Swaps in a minibinder against a gammaproteobacterial ATPase

The target, an ATPase from Gammaproteobacteria (possibly one domain of it): MFEAHVQDPYQQRGKPPEPCACPDCGAICHKGCWQWGEAAADAQHLRCPACSRIHDHVPAGVLTIQGDFGVTHREEILRLVRHQEEKERAEHALERIMDIEEGEDQLTIHFTGVHLPRGVGEALKHAYQGELTIHHNQRDGQIRVSWQRAV

The starting minibinder: SYMEDVIEQYLYNYGYNMDYEEFRNFFVNHYEEWDSLSDEEKEEVLEMIKEAYEEYLKEFLEEEEQ

Structure prediction before any mutation:
Amino acid sequence: MFEAHVQDPYQQRGKPPEPCACPDCGAICHKGCWQWGEAAADAQHLRCPACSRIHDHVPAGVLTIQGDFGVTHREEILRLVRHQEEKERAEHALERIMDIEEGEDQLTIHFTGVHLPRGVGEALKHAYQGELTIHHNQRDGQIRVSWQRAV
Amino acid sequence: SYMEDVIEQYLYNYGYNMDYEEFRNFFVNHYEEWDSLSDEEKEEVLEMIKEAYEEYLKEFLEEEEQ
Repeated sequence: MFEAHVQDPYQQRGKPPEPCACPDCGAICHKGCWQWGEAAADAQHLRCPACSRIHDHVPAGVLTIQGDFGVTHREEILRLVRHQEEKERAEHALERIMDIEEGEDQLTIHFTGVHLPRGVGEALKHAYQGELTIHHNQRDGQIRVSWQRAV
Repeated sequence: SYMEDVIEQYLYNYGYNMDYEEFRNFFVNHYEEWDSLSDEEKEEVLEMIKEAYEEYLKEFLEEEEQ
């Protein structure tokens, strides 16, 4: 038995019971998909996959921003990152930033989904060029994105 | 279209760690209105799933190095 593992424990194998709403963020499951909306008065509480990852500290994706350009333009970079989250999260309730680790020489950002980190990386490449690297392990459901620009 | 939007939501919620056949079977087994579709509508939706998955794979699942 060597189906190695790696089923994503946050990927539901069937639809959640409906009506339900996440007690932490208010996302609902409607027509089989997590989305923003108004919970039914009798909705049962079920933590959504994004809040479950936050609670467990288990990201679905990581973005690393490196190089002197990002350091000297950190505020601008963070505004782009937050803007991308606002847009993506509005359309896909499970795509969020978990945390941002600000180091002297890099930013490390953890995400609850695999689409937002790719989108942020692509937005950085589009706006500022630089080098973008994306590795996606489809079986784990994890993504690693790196964007780098020297000057 | 409405159906394209439904398929996209399933891709974001469930499809990111599935291959095409897994995703197609998942959608057919879990979309509640599937059995109310005519045979012609089912064929149309299956083609829409294939096209959506191919575009999704191109845009979101392929690795890049730059």

All structures and binding effects described here were predicted by computation, not measured.

1. The first mutant was Y10R/E59D. Binder Tyr10, in helix 1, had rested against target Cys33, while the backbone of binder Glu59, in helix 3, had hydrogen-bonded to target Arg118. Computed binding went down sharply, and the starting design remained the parent sequence. The mutant could not be placed reliably on the target, so its contacts offered no explanation, and either swap could have been responsible.

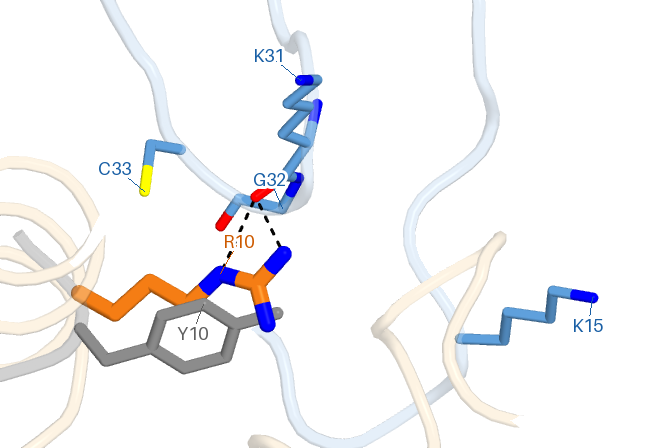
The Y10R swap near target Lys15, Lys31, Gly32 and Cys33, with the old side chain gray, the new one orange and target residues blue. These views use one predicted model apiece and draw its polar contacts as dashes; only those that persist from model to model count as bonds in the text.

2. F26M replaced a helix 2 phenylalanine that only grazed target Arg13 and Gly14. The swap was predicted to be tolerated but was not kept. Methionine made no lasting target contact, and binder Asn17 stopped packing against target Gln11. The ring had probably contributed little in this setting.

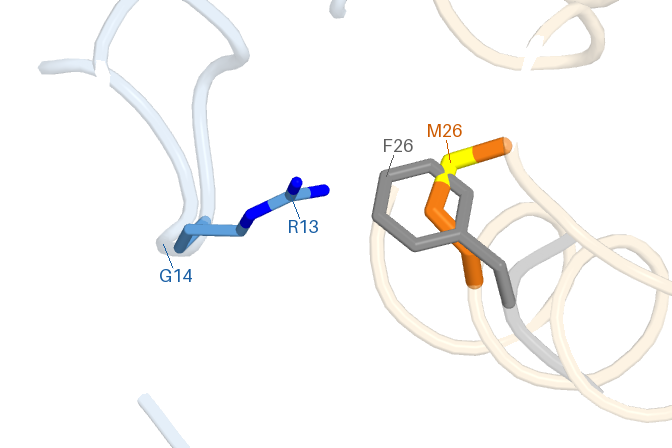
The F26M swap beside target Arg13 and Gly14.

3. E64D shortened a residue in the binder's terminal strand. Glu64 had formed a salt bridge with target Arg118, lain near the like-charged Glu122, and met Ile134 through both packing and a backbone-to-backbone hydrogen bond. The mutant ranked about the same, leaving the parent sequence unchanged. Aspartate kept only the backbone bond, and binder Leu61 lost contact with target His136. Strand pairing seemed to matter more here than the salt bridge.

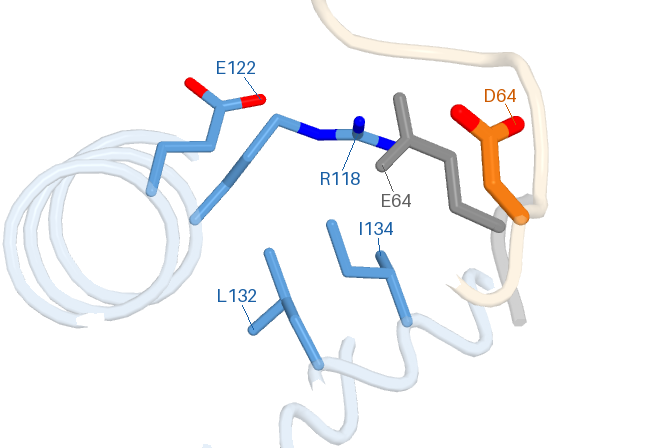
The E64D swap with target Arg118, Glu122, Leu132 and Ile134.

4. F60R put a positive charge in helix 3, where Phe60 had lain against target His115 and bonded through its backbone to Arg118. Predicted affinity decreased greatly, and the swap was dropped. No dependable bound arrangement emerged. Plausibly, a flexible cation was a poor substitute for an aromatic ring so near the target's positive Arg118.

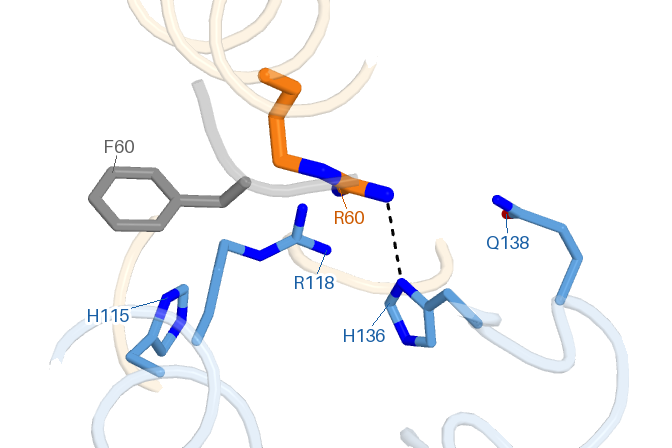
The F60R swap with target His115, Arg118, His136 and Gln138.

5. N13L/E59D altered two helices. Binder Asn13, in helix 1, had touched target Cys33 and hydrogen-bonded to the backbone of Trp34; binder Glu59 had its backbone bond to target Arg118. The pair ranked far worse and was discarded. The model found no convincing placement. Leucine cannot make a side-chain hydrogen bond, but E59D, shared with the first mutant, was also a suspect because aspartate suits helices poorly.

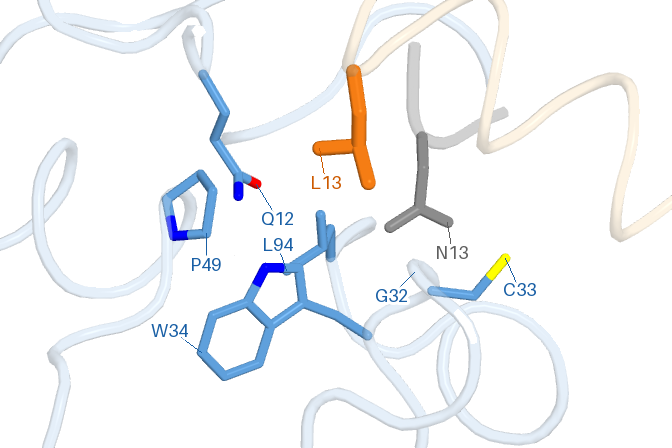
The N13L swap near target Cys33, Trp34, Pro49 and Leu94.

6. Y10G removed the binder side chain that had leaned on target Cys33. By the model, this mutant was less likely to bind, and the parent sequence stayed. Glycine scarcely reached Cys33, and other contacts rearranged: binder Tyr14 gained a hydrogen bond to target Trp34 but stopped packing against Gly32. Lost aromatic surface and a more flexible helix were both plausible costs.

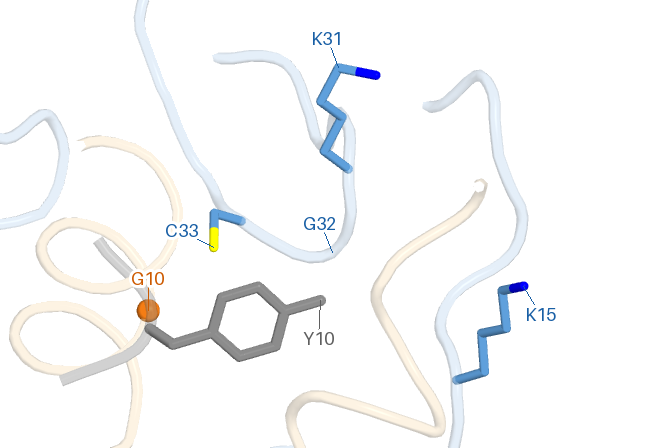
The Y10G swap with target Lys15, Lys31, Gly32 and Cys33.

7. E63D shortened a loop residue just before the binder's terminal strand, where glutamate had contacted target His135. Computed binding went up, and this mutant became the parent sequence. Aspartate packed against target Ile134 and hydrogen-bonded to the backbone of His136. The shorter side chain probably held its carboxylate at a better distance from the edge of the target strand.

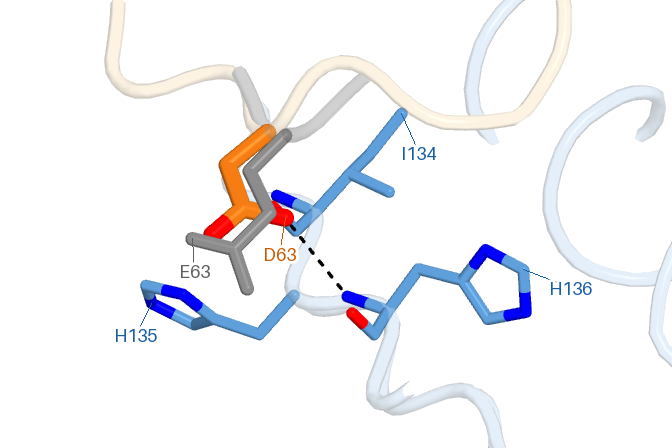
The E63D swap beside target Ile134, His135 and His136.

8. Y10D/N17H came next. In the new parent sequence, binder Tyr10 had touched target Cys33 and bonded to the backbone of Lys31, while binder Asn17, in a loop, had bonded to target Gln11 and touched Gln138. The mutant ranked worse and was set aside. Asp10 formed a salt bridge with target Lys15, and His17 met target Gln11, Arg13 and the backbone of Gln12. However, binder Glu8 and Gln9 lost their contacts at target Glu91 and His92, suggesting that helix 1 sat less snugly.

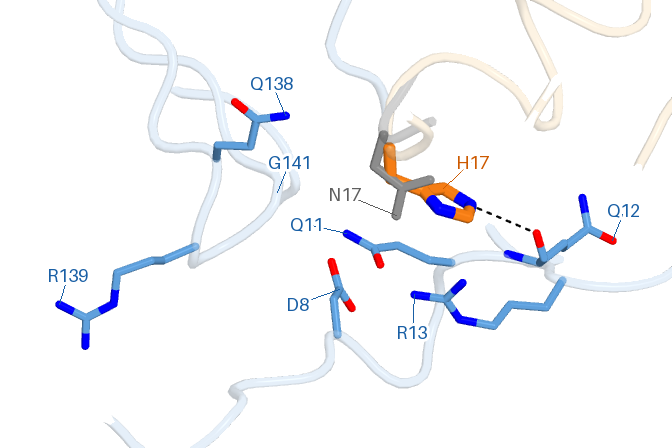
The N17H swap near target Gln11, Gln12, Arg13 and Gln138.

9. Y12S/H30S exchanged two rings for serines. Binder Tyr12, in helix 1, had hydrogen-bonded to target Glu88 and nestled among His92, Glu95 and His115; binder His30, in helix 2, had touched target Gly14 and Lys15. The pair was predicted to be severely damaging and was rejected. The binder's position became uncertain. Losing the well-surrounded tyrosine was a likely cause, although neither swap was tested alone.

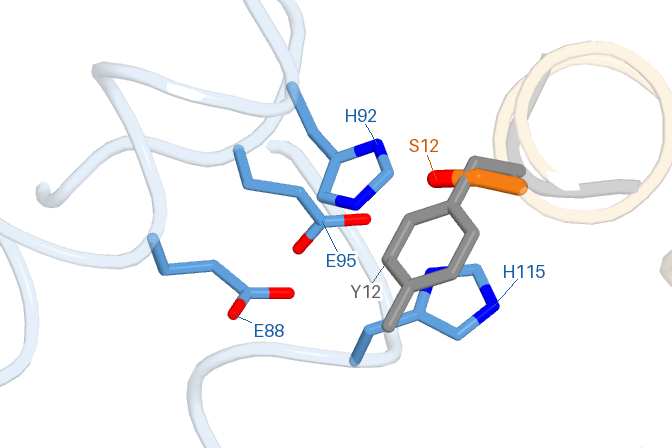
The Y12S swap, overlaid on the earlier design's pose, with target Glu88, His92, Glu95 and His115.

10. G15N added a side chain in the loop after helix 1, where glycine had only brushed target Gln138. Predicted affinity decreased steeply, so glycine was retained. Asparagine made marginal contact with target Gln11, and neighbouring binder Tyr16 lost its hydrogen bonds to target Asp8 and Gln11. Glycine may have allowed a backbone turn that positioned Tyr16, which would make it important despite touching so little.

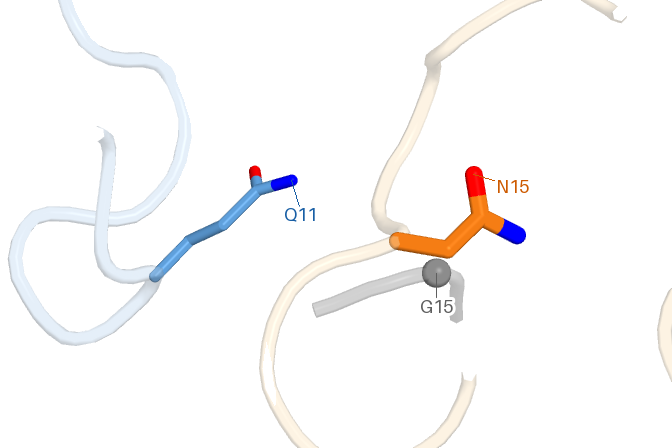
The G15N swap beside target Gln11.

11. N13V replaced the binder asparagine that had contacted target Cys33 and bonded to the backbone of Trp34. The model judged this mutant far less likely to bind, and it was dropped. The binder shifted, with valine touching target Pro49 and binder Gln9 leaving target Glu91 and His92 for Trp34. Valine lacks an amide and branches close to the backbone, so it probably could neither hold the original alignment nor sit comfortably in the helix.

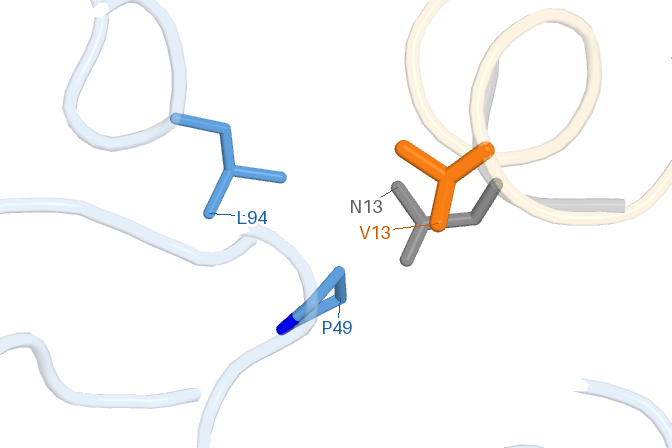
The N13V swap with target Pro49 and Leu94, the old binder overlaid on the new pose.

12. Q9A trimmed a helix 1 glutamine that had touched target Cys33 and hydrogen-bonded to His92 and the backbone of Glu91. Computed binding held about steady, and the parent sequence stood. Alanine kept only the Cys33 contact. The two hydrogen bonds apparently added little, or alanine's preference for helices offset their loss.

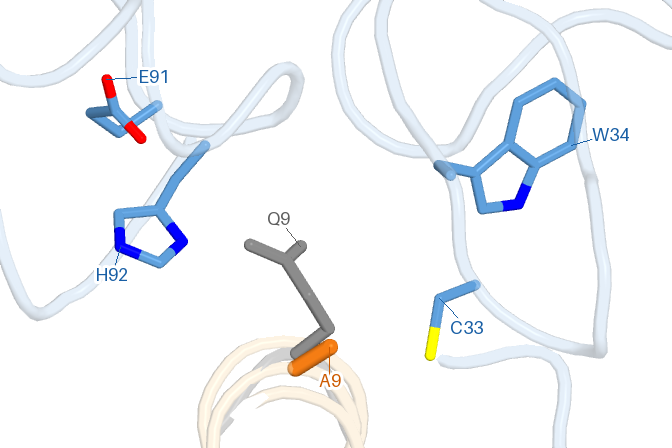
The Q9A swap with target Cys33, Trp34, Glu91 and His92.

13. Y10D, on its own, removed the binder tyrosine that had met target Cys33 and the backbone of Lys31. The swap was predicted to be damaging and was not adopted. As in mutant 8, aspartate paired with target Lys15 while binder Glu8 and Gln9 lost their contacts at target Glu91 and His92. Those changes therefore did not require N17H, and a salt bridge seemed a poor trade for the ring.

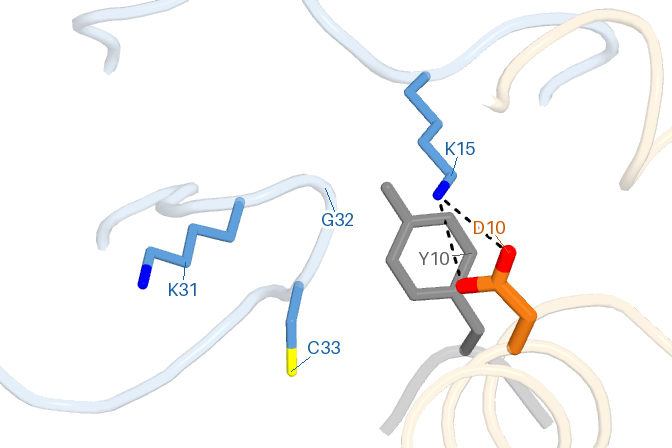
The Y10D swap with target Lys15, Lys31, Gly32 and Cys33.

14. D19A/E59L removed two negative charges. Binder Asp19, in a loop, had hardly reached target Gln138, and binder Glu59 had bonded through its backbone to target Arg118. The mutant ranked far worse and was discarded. Ala19 had no stable partner, Leu59 lay against target Arg118, and binder Phe60 lost its backbone bond to that arginine. Disturbance of either the loop or the end of helix 3 could have been responsible.

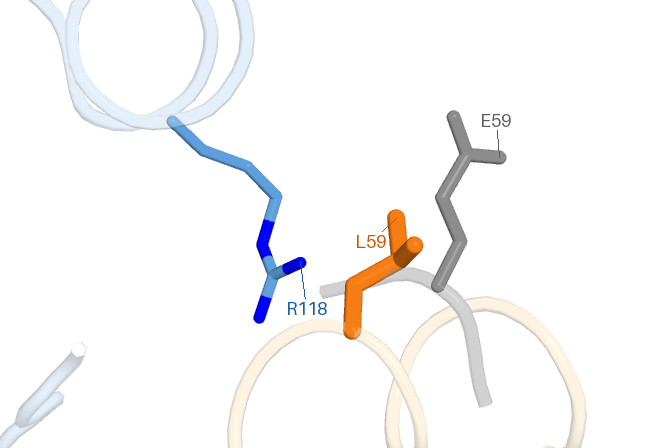
The E59L swap beside target Arg118.

15. H30W enlarged the helix 2 ring that had rested on target Gly14 and Lys15. Predicted affinity was essentially unchanged, and histidine stayed. Tryptophan kept both contacts and added a backbone hydrogen bond to Lys15, while binder Tyr16 lost touch with target Gln11. The site appeared to have room for a larger ring without rewarding it.

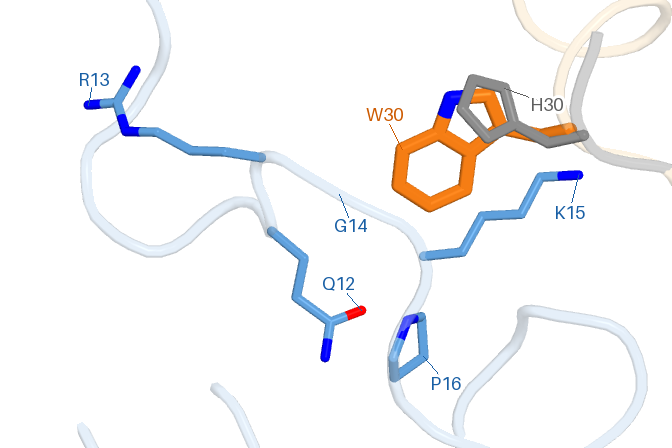
The H30W swap near target Arg13, Gly14, Lys15 and Pro16.

16. E59Q/Q66I changed two binder residues that had bonded through their backbones, Glu59 to target Arg118 and the terminal Gln66 to target Leu132. The mutant ranked about level with the parent sequence and was not carried forward. Both bonds survived, and isoleucine added packing against target Lys125 and Leu132, though binder Glu33 lost its salt bridge with target Lys31. Backbone contacts can outlast a side-chain change, which probably explained the tolerance.

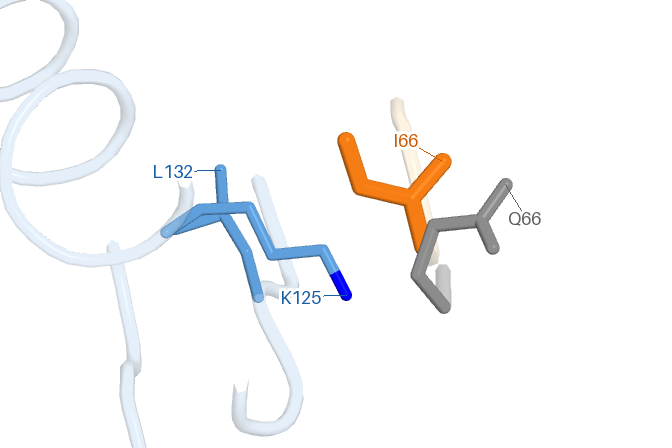
The Q66I swap with target Lys125 and Leu132.

17. E8L replaced a helix 1 glutamate that had lain against target His92. By the model, the mutant was about as likely to bind, so the parent sequence was kept. Leucine found no consistent partner, and binder Glu33 again lost its salt bridge with target Lys31. Position 8 appeared peripheral to the interface.

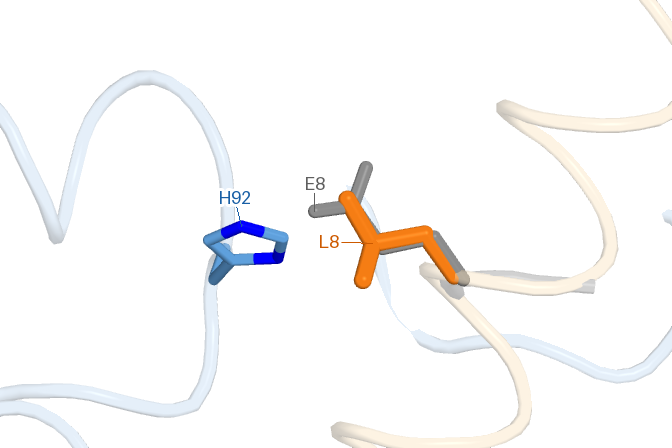
The E8L swap beside target His92.

18. F60Y/E64K added a hydroxyl and reversed a charge. Binder Phe60 had packed against target His115 and Arg118, while binder Glu64 had paired with target Arg118 and Ile134, close to Glu122. The swaps were predicted to be tolerated, with no clear gain, and were not kept. Tyr60 retained the His115 contact and the backbone bond to Arg118. Lys64 held on to Ile134 and formed a salt bridge with Glu122, now with Arg118 as its like-charged neighbour. With opposite target charges side by side, one attraction probably just replaced another.

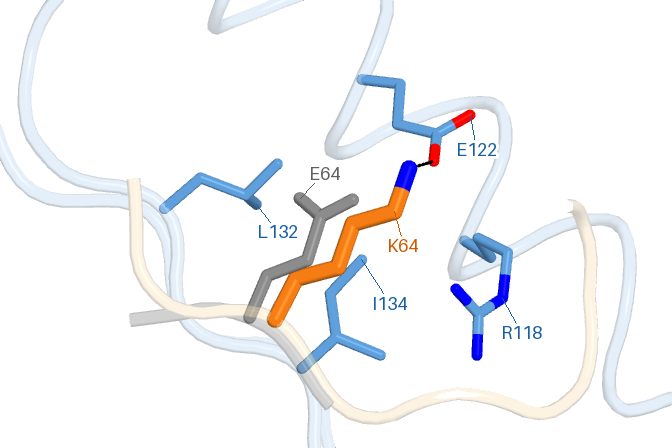
The E64K swap with target Arg118, Glu122, Leu132 and Ile134.

19. N13Q/E32K lengthened an amide and reversed a loop charge. Binder Asn13 had met target Cys33 and the backbone of Trp34; binder Glu32 had formed a salt bridge with target Lys15 while lying near target Glu18. Predicted affinity increased, and both swaps entered the parent sequence. Gln13 preserved the old contacts and added packing against target Trp34 and Leu94. Lys32 made no persistent contact, but binder Asn17, Met18 and Phe26 all gained contacts with target Arg13. Fuller packing at position 13, relief of repulsion at position 32, or both could have helped.

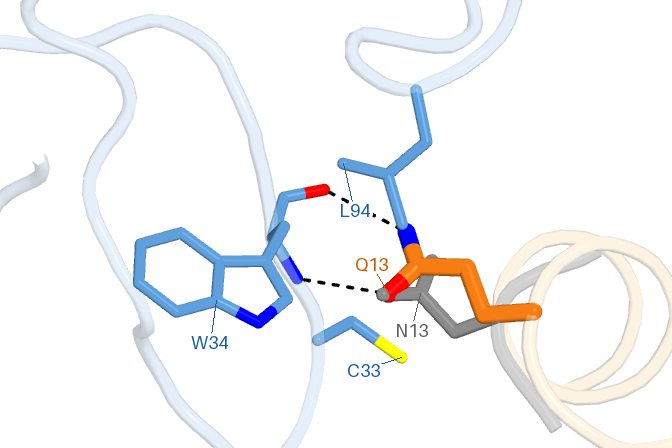
The N13Q swap with target Cys33, Trp34 and Leu94.

The best design, N13Q/E32K/E63D, ranked far better than the start and had a confidently predicted interface: SYMEDVIEQYLYQYGYNMDYEEFRNFFVNHYKEWDSLSDEEKEEVLEMIKEAYEEYLKEFLEDEEQ

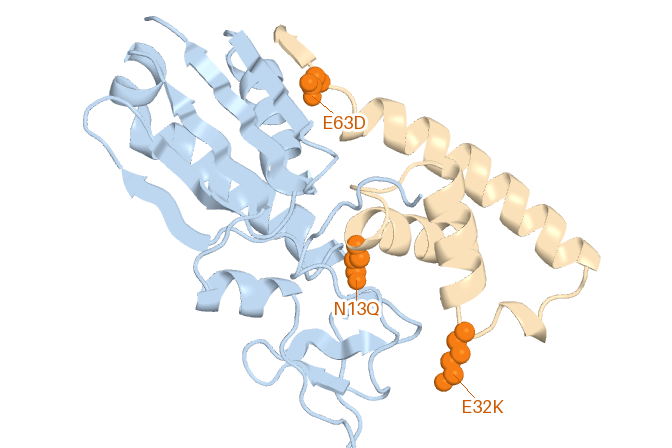
The whole final complex, with the target pale blue, the binder pale orange and side chains that differ from the start as orange spheres.

The predictions favored a binder whose first helix presented aromatic rings and an amide. Tyrosine at position 10, against target Cys33, outranked glycine and aspartate. Position 13 suited asparagine or glutamine, both able to bond to the backbone of target Trp34. Binder Tyr12, among target His92, Glu95 and His115, also looked important, though it was changed only in a pair. In the following loop, Gly15 was preferred, probably to aim Tyr16 at target Asp8.

At the binder's other end, the predictions favored an aromatic ring at position 60 against target His115, aspartate at 63 reaching the backbone of target His136, and backbone pairing of positions 64 and 66 with target Ile134 and Leu132. Binder positions 8, 9, 26, 30, 64 and 66 accepted the side chains tried. Besides losing Tyr10, the clearest things to avoid were valine at 13, asparagine at 15 and arginine at 60. Aspartate or leucine at 59 also warranted caution, since both appeared only in pairs that ranked far worse, whereas glutamine was tolerated there.